Engineer: The target is a DUF4288 domain-containing protein from Bacillaceae: MENIYSVKLLFEHISSPESMPNKTFEETINIVRAAKIEDVDGLVKEHFKDVTYTNAFGEITTIKLVMILDIFELVDSLEKSLEFVEVYSHHIILDDEVFIEKGY

The starting antibody Fv, with each chain numbered sequentially, is: VH: QVQLQESGGGLVNLGGSMTLSCVASGFTFNDHAMSWVRQTPEKTLELVAAINGDGAKTYYPDTLKGRVTISRDNAKKTLYLQMSSLNFEDTALYYCARSGGPYLIPDYWGQGTTVTVSS VL: DIELTQSPPSLPVSLGDQVSISCRSSQSLLASKGLILLHWYLQKPGQSPKLVIYKLSLRASGVPDRFSGSGSGTDFTLKISRVAAEDLGLYFCSQAIHYSWTFGSGTKLEIK

Predicted complex (target, then binder):
């Protein structure tokens, strides 16, 4: 029996031959089937090996998985509908400061 | 909010030269590749030129190399296109576009400025 | 250069129809397993192009779920399950890899 997990992943985009002054990151959310949560890390790392391609500028771009930011087990069924299915949840508790989380 | 405003279009004589400008606001200009894309009267889209965030790399299609130059002034948040030896096939609506990430996906386009080449 | 050829060039429809638009590339756009760098734009009459689908199948912000993208490394499909009036216009596929930055030949979606 397998469970369904939502994983928030952080990738770094590294361009060669130029080292950009600012690092470029991509955040994604992926659905992963696994028997237990302890298997998710290995499945994600095996699936998201380093990727290299040449873009339109001729830059060699490498996409590296840097970090698994969060893992969330889905409790809703995906068999009936994908509309409004909760795939990620994270609680933010504001203490002494108000901060604005940047969107997208 | 992201805004891109093109200018510099108009009528130009066959064989002439022109410079288009695009002023950007609402995003970190230096972090984005920028491009000029033109739409012909037949509605075909063609990438004219592109430039990466720091200006170190440029892209030109082979058919335009040698008569098109893209540049950027990151302090002024302005993108430029210089074209020379204009011919009738350069008649088009010229869009300024921002690429929204490292995959070079134009995700914001201006309204465009029209260039008409006449004899 | 990587050519992107769309079919059909014009697609007359009735509102509520399900439609498919094809794009074929002259070279593979597969960067790795699970990463295909093909994108779709809609240009409504009198407007600039707007991103609809990126990286093969991801919907851009604000794009309804009746839009879906799929394909292999060279053959791609944009599907609209229930065409609405706001979906009418000119569709382009696009790519920017392998020293190439090109747009598809275009498909006009219009009322019969």
């Amino acid at each position: 029996m397998e469970n369904i997990y939502s994983v928030k992943l952080l990738f770094e985009h590294i361009s060669s031959p130029e080292s950009m002054p600012n690092k470029t990151f991509e955040e994604t959310i992926n659905i992963v089937r696994a028997a237990k949560i302890e298997d998710v890390d290995g499945l994600v790392k095996e699936h998201f090996k380093d990727v290299t391609y040449t873009n339109a500028f001729g830059e060699i771009t490498t996409i590296k998985l840097v970090m698994i930011l969060d893992i969330f087990e889905l409790v809703d069924s995906l068999e009936k509908s994908l509309e409004f299915v909760e795939v990620y949840s994270h609680h933010i508790i504001l203490d002494d400061e108000v901060f604005i989380e940047k969107g997208y | 909010q992201v805004q891109l405003q093109e200018s510099g279009g108009g009528l130009v004589n066959l064989g002439g030269s022109m410079t288009l400008s695009c002023v950007a606001s609402g995003f970190t200009f230096n972090d984005h590749a920028m491009s000029w894309v033109r739409q012909t009267p037949e509605k075909t889209l063609e990438l004219v030129a592109a430039i990466n965030g720091d200006g170190a790399k440029t892209y030109y299609p082979d058919t335009l190399k040698g008569r098109v130059t893209i540049s950027r002034d990151n302090a002024k948040k302005t993108l430029y296109l210089q074209m020379s030896s204009l011919n009738f096939e350069d008649t088009a609506l010229y869009y300024c576009a921002r690429s929204g990430g490292p995959y070079l996906i134009p995700d914001y386009w201006g309204q465009g400025t029209t260039v008409t080449v006449s004899s | 250069d990587i050519e992107l050829t769309q079919s059909p060039p014009s697609l007359p429809v009735s509102l509520g129809d399900q439609v498919s638009i094809s794009c074929r590339s002259s070279q593979s756009l597969l960067a790795s397993k699970g990463l295909i760098l093909l994108h779709w734009y809609l240009q409504k009459p009198g407007q600039s192009p707007k991103l609809v689908i990126y990286k093969l199948s991801l919907r851009a912000s604000g794009v309804p779920d009746r839009f879906s993208g799929s394909g292999s490394g060279t053959d791609f499909t944009l599907k609209i399950s229930r065409v609405a009036a706001e979906d009418l216009g000119l569709y382009f596929c696009s790519q920017a890899i392998h020293y190439s930055w090109t747009f598809g030949s275009g498909t006009k979606l219009e009322i019969k």

All structures and outcomes here are computed predictions, not measurements.

What does VL Y99D do? This CDR-L3 tyrosine touches target T54 and G58 and shares a backbone hydrogen bond with N55.

Analyst: It ranks better and becomes the parent. Aspartate keeps the backbone bond and G58 contact but leaves T54, while VH L104 gains target A56. The ring seems dispensable, though the contacts don't explain the gain.

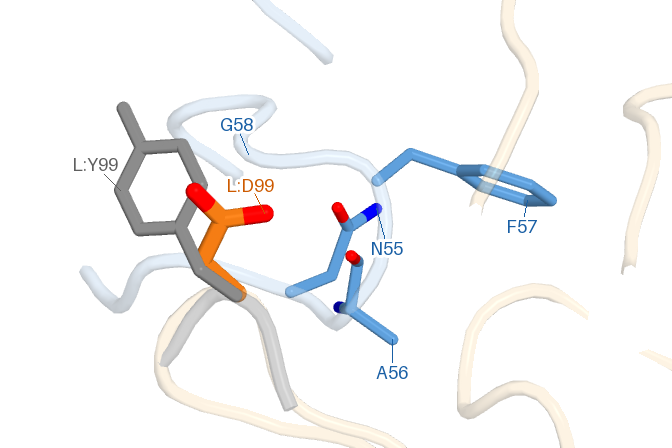
VL Y99D near target N55 and G58, with the old binder overlaid on the new pose (old side chain gray, new orange, target blue). The close-ups each come from a single predicted structure, whose polar contacts are dashed; the text follows the consensus of the predictions, so the two can differ.

Engineer: Next come VH A56H, VL Y54D and VL D99S. The alanine grazes target S19, the framework tyrosine rests against Y104, and the aspartate meets N55 and G58.

Analyst: This variant comes out behind in the prediction. Serine keeps the N55 bond, but the other two new residues make no lasting contact. Losing aromatic packing against target Y104 may contribute.

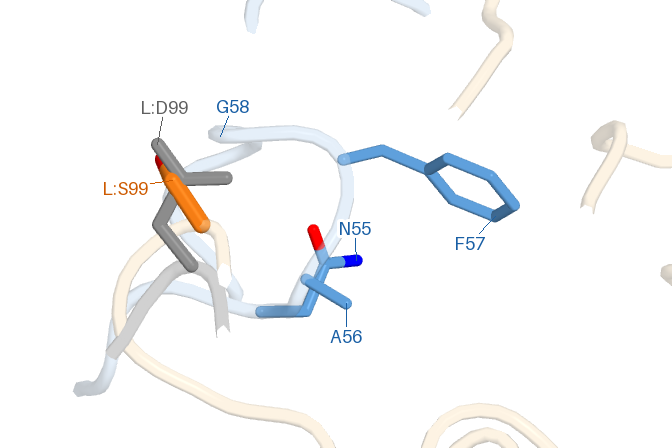
VL D99S beside target N55 and G58.

Engineer: And VH D31P and G53P with VL A31I and D99G? VH D31 hydrogen-bonds to target N22 and touches I93 near E101, while VH G53 is free. VL A31 meets target Y53, and VL D99 still meets N55 and G58.

Analyst: Together they are superior by the score and carry forward. Neither proline makes steady contact, isoleucine lies against target Y53, and glycine retains the backbone bond. Removing an acid near target E101 or stiffening the loops could help, but neither effect is isolated.

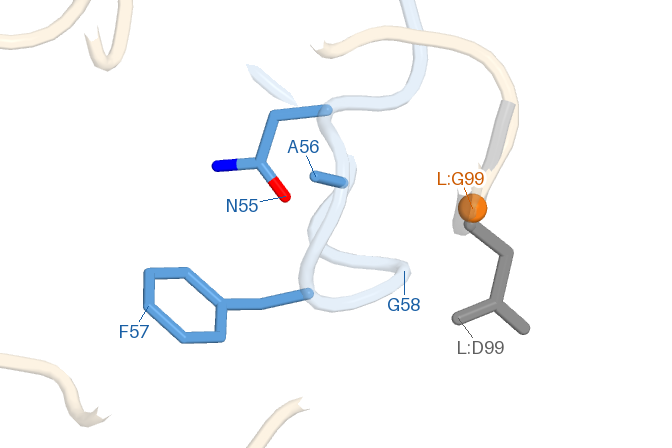
VL D99G with target N55 through G58.

Engineer: What about VH N52G, VH G100D and VL K55Y? The asparagine contacts target F57, the glycine brushes G103 and Y104, and the lysine forms a salt bridge with E26.

Analyst: They rank far worse, and the pose shifts. The F57 contact fades, and target E26 loses both its salt bridge and its hydrogen bond from VH Y103. Leaving that carboxylate without these partners is probably costly.

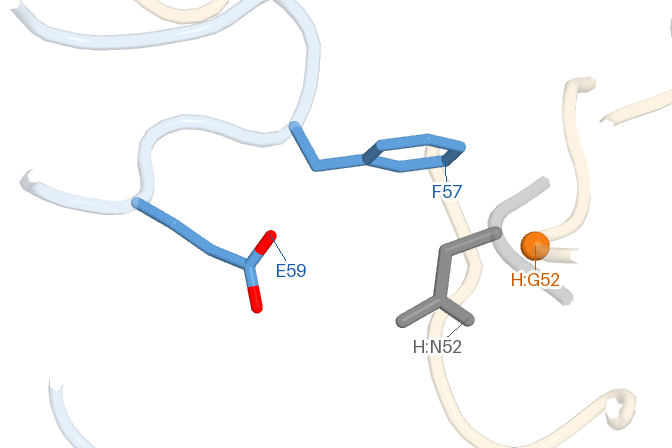
VH N52G near target F57 and E59.

Engineer: Take VL I31L, Y54A and G99I, at residues touching target Y53, Y104 and the N55 backbone, respectively.

Analyst: The combination is inferior by the score. All those contacts survive, and the new isoleucine adds target T54 and G58. Alanine may cover target Y104 less well than tyrosine, but the cause is unclear.

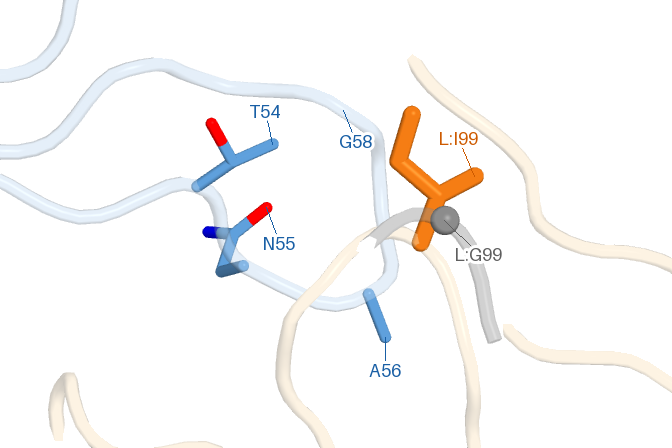
VL G99I alongside target T54, N55 and G58.

Engineer: How does VH G100D fare alone, replacing the glycine that brushes target G103 and Y104?

Analyst: It ranks about level, so the parent stays. Aspartate only skims target K102. The earlier large drop therefore more likely involved VH N52G or VL K55Y.

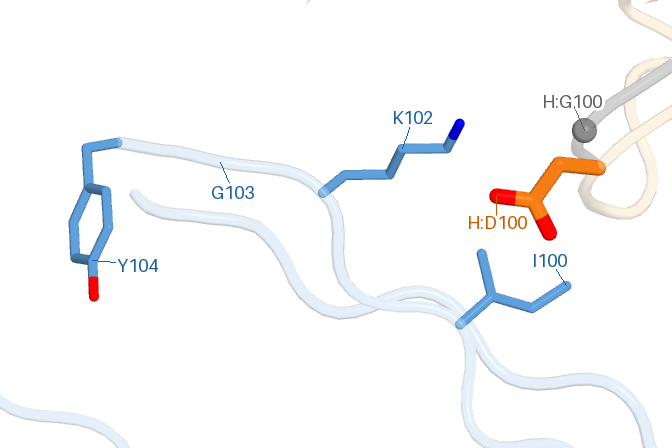
VH G100D near target K102, G103 and Y104.

Engineer: And VH A56S, at a CDR-H2 position with no stable contact?

Analyst: The prediction is essentially unchanged, and the substitution is left out. Serine just reaches target S19, apparently too lightly to matter.

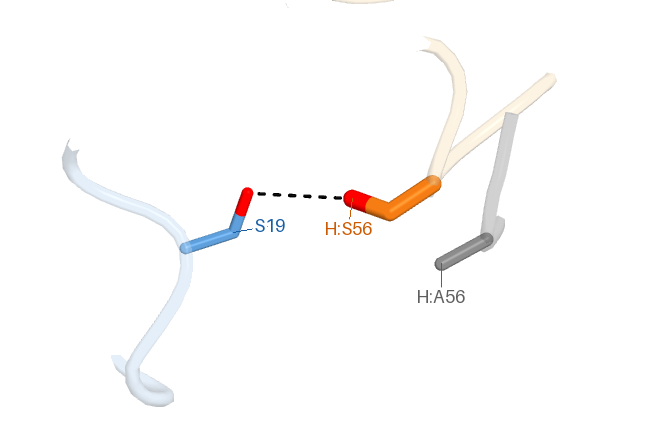
VH A56S next to target S19.

Engineer: VL K55N replaces the CDR-L2 lysine paired with target E26. What follows?

Analyst: It is predicted to destabilize the complex. Shorter and uncharged, asparagine makes no lasting contact. This single substitution suggests the salt bridge matters.

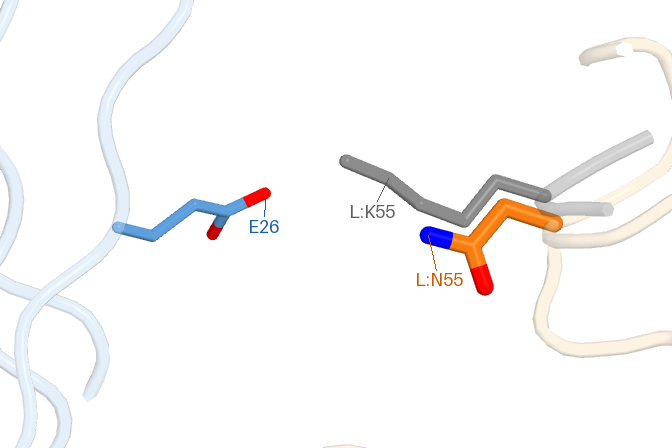
VL K55N and target E26.

Engineer: What of VL L37K, where the CDR-L1 leucine sits against target Y53?

Analyst: It comes out far behind in the prediction. Lysine keeps that contact and even adds a hydrogen bond, but partly burying a charge beside the ring probably costs more than the bond returns.

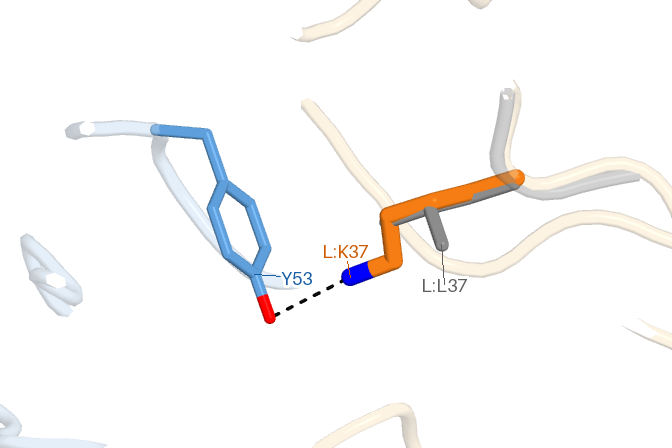
VL L37K at target Y53, with the old binder overlaid on the new pose.

Engineer: How about VH N52T, at the asparagine touching target F57?

Analyst: It ties with the parent, which stays. Threonine also contacts F57, so either compact side chain seems adequate.

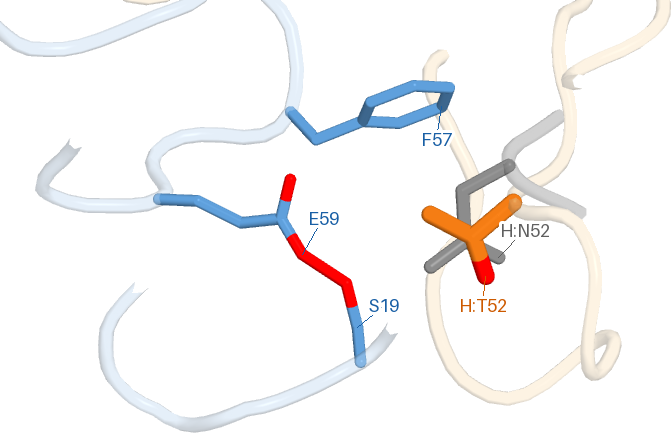
VH N52T among target S19, F57 and E59.

Engineer: Now VH N52T joins VH D54S and VL R59L. The asparagine meets target F57, while the aspartate and arginine have no steady partners.

Analyst: This set is predicted to stabilize the complex and becomes the parent. Serine hydrogen-bonds to the backbone of target E18 and S19 and touches P21. Threonine adds S19, and leucine contacts nothing. A small neutral hydroxyl plausibly suits this loop better than an acid near E18, though VH D54S is not isolated.

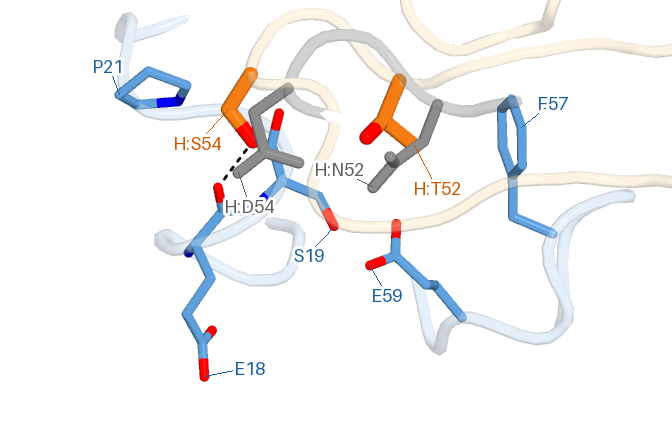
VH N52T and D54S by target E18, S19, P21 and F57.

Engineer: What happens with VH Y103R? This CDR-H3 tyrosine contacts target H13 and I63 and hydrogen-bonds to E26.

Analyst: It ranks worse. Arginine keeps H13, forms a salt bridge with E26 and bonds to the target Y104 backbone, but loses I63. The site seems to favor a ring with a polar tip over another charge.

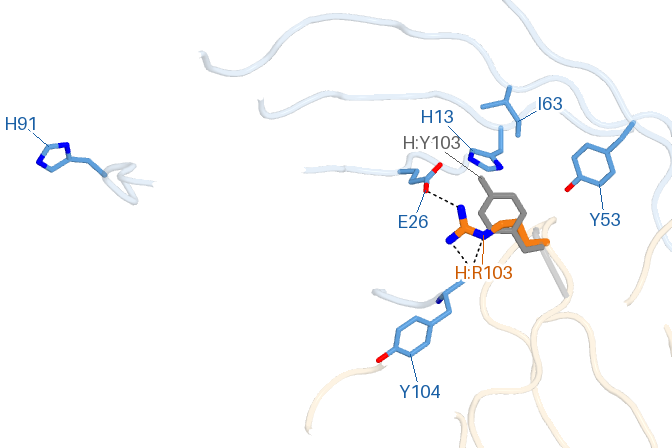
VH Y103R amid target H13, E26, I63 and Y104.

Engineer: Consider VH P53V and D107Y with VL I31D and L58N. The proline touches target M20, the aspartate bonds to the Y104 backbone, the isoleucine meets Y53, and the leucine is free.

Analyst: The variant is markedly inferior by the score. Valine moves to target P21 and asparagine bonds to E86, but the Y104 bond goes, aspartate abandons Y53, and VH S54 loses its bonds to S19. Several losses probably add up.

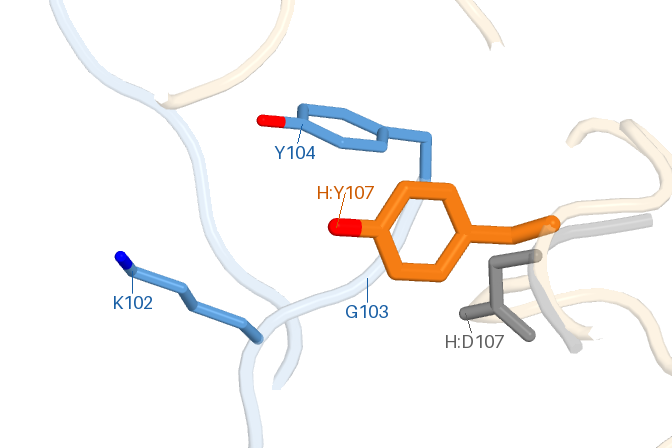
VH D107Y near target K102, G103 and Y104.

Engineer: And VH P31Y, VH S54D and VL H98P? The proline touches target N22, the serine bonds to E18 and S19, and the histidine pairs with the T54 backbone.

Analyst: They fall behind in the prediction, although tyrosine gains hydrogen bonds to target N22 and D95. Aspartate loses the E18 bond, and CDR-L3 loses its backbone bonds to target T54, N55 and A56. Proline lacks an amide hydrogen and restricts the backbone, so it may disrupt that pairing.

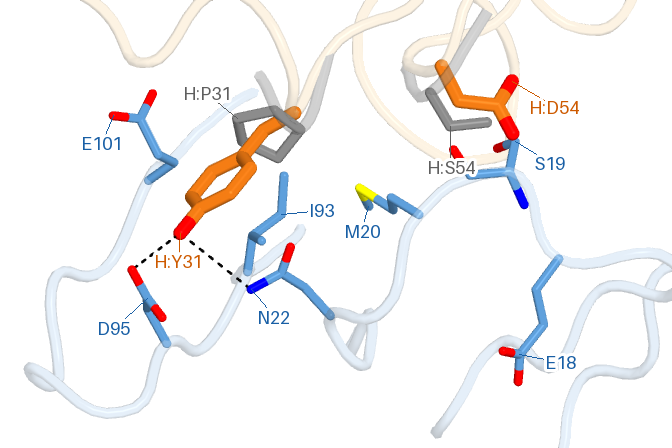
VH P31Y and S54D around target E18, S19, N22 and D95.

Engineer: What about VH A56S and K57R with VL H98N and G99E? The VH pair graze target E18 and S19 and touch E59, respectively; the VL pair bond to the T54 and N55 backbone.

Analyst: The ranking hardly moves, so the parent remains. Serine skims target E18, and arginine adds P17 and a bond to the F57 backbone. Both CDR-L3 bonds persist, suggesting that main-chain geometry matters most there.

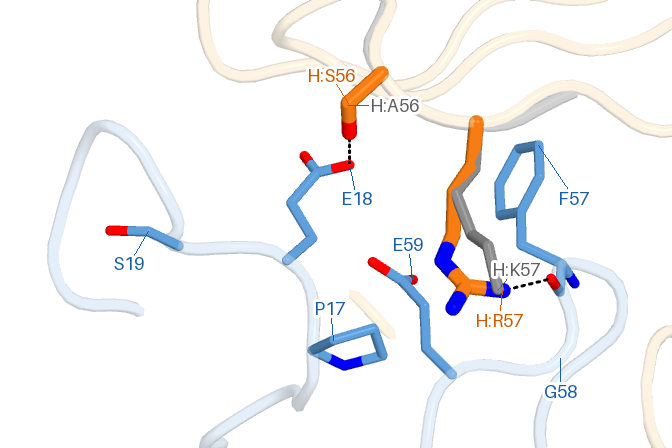
VH K57R and A56S near target P17, E18, F57 and E59.

Engineer: Next are VL S32T, G34A, L37G and S61P. S32 touches target V51, G34 is free, L37 meets target Y53, and S61 makes a backbone bond to target Y104.

Analyst: They are predicted to destabilize the complex substantially. Threonine keeps V51 and alanine brushes target H47, but glycine and proline lose their contacts. Uncovering target Y53 is a likely cost, consistent with the earlier lysine result.

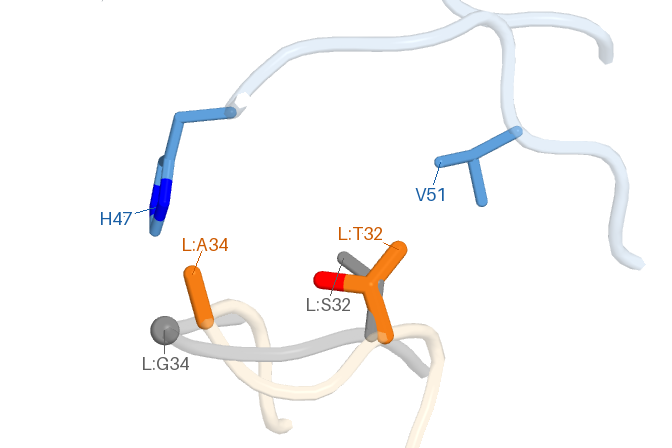
VL S32T and G34A beside target H47 and V51.

Engineer: How do VH P31Y, S54T, Y59P and P102A fare? In order, the old residues contact target N22, the E18 to P21 loop, F57, and H13 with T24.

Analyst: They score about even and are not kept. Tyrosine retains N22, threonine keeps the E18 bond and P21, proline meets F57, and alanine holds H13. Preserving a contact at each position may explain the tolerance.

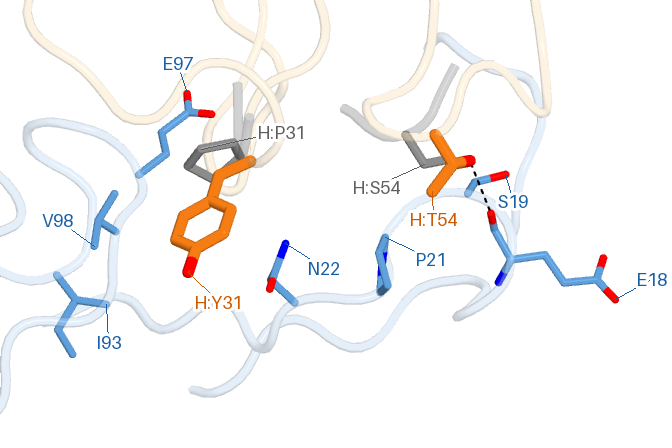
VH S54T and P31Y near target E18, P21 and N22.

Engineer: And VH P53S and Y103F with VL L58E and S100G? The proline touches target M20, the tyrosine meets H13, I63 and E26, the leucine is free, and the serine grazes A56.

Analyst: This variant ranks much worse despite new bonds from serine to target S19 and glycine to A56. Phenylalanine keeps H13 and I63 but cannot hydrogen-bond to E26, and glutamate lands near the like-charged target E86. Either could contribute.

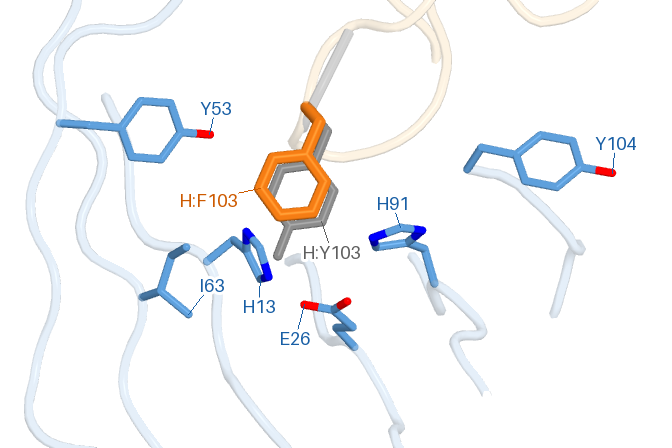
VH Y103F among target H13, E26, Y53 and I63.

Engineer: Which design comes out best overall?

Analyst: The parent carrying VH D31P, N52T, G53P and D54S with VL A31I, R59L and Y99G. It ranks far better than the start, with a confidently predicted interface: VH: QVQLQESGGGLVNLGGSMTLSCVASGFTFNPHAMSWVRQTPEKTLELVAAITPSGAKTYYPDTLKGRVTISRDNAKKTLYLQMSSLNFEDTALYYCARSGGPYLIPDYWGQGTTVTVSS VL: DIELTQSPPSLPVSLGDQVSISCRSSQSLLISKGLILLHWYLQKPGQSPKLVIYKLSLLASGVPDRFSGSGSGTDFTLKISRVAAEDLGLYFCSQAIHGSWTFGSGTKLEIK

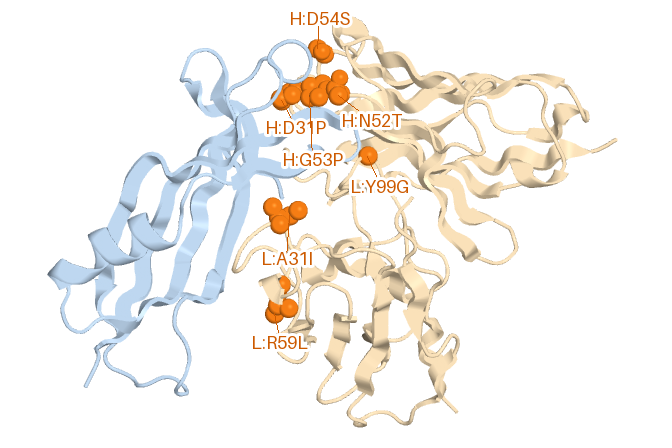
The final complex, with the target pale blue, the binder pale orange and substituted side chains as orange spheres.

Engineer: What does this target want from a binder?

Analyst: The predictions favor giving target E26 both a salt bridge from VL K55 and a hydroxyl from VH Y103, whose ring covers target H13 and I63. Target Y53 prefers nonpolar neighbors, especially VL L37, along with VL I31 and I97. VH A33, T52, Y59 and L104 and VL W101 surround target F57.

CDR-L3 should keep its backbone pairing with target T54 through A56, where varied side chains fit. With less certainty, the predictions favor a small hydroxyl at VH 54 for the target's E18 loop, and VL Y54, VL S61 and VH D107 around target Y104.

They disfavor charges against target Y53, acids beside target glutamates, proline at VL 98, and trading these core contacts for extra ones elsewhere.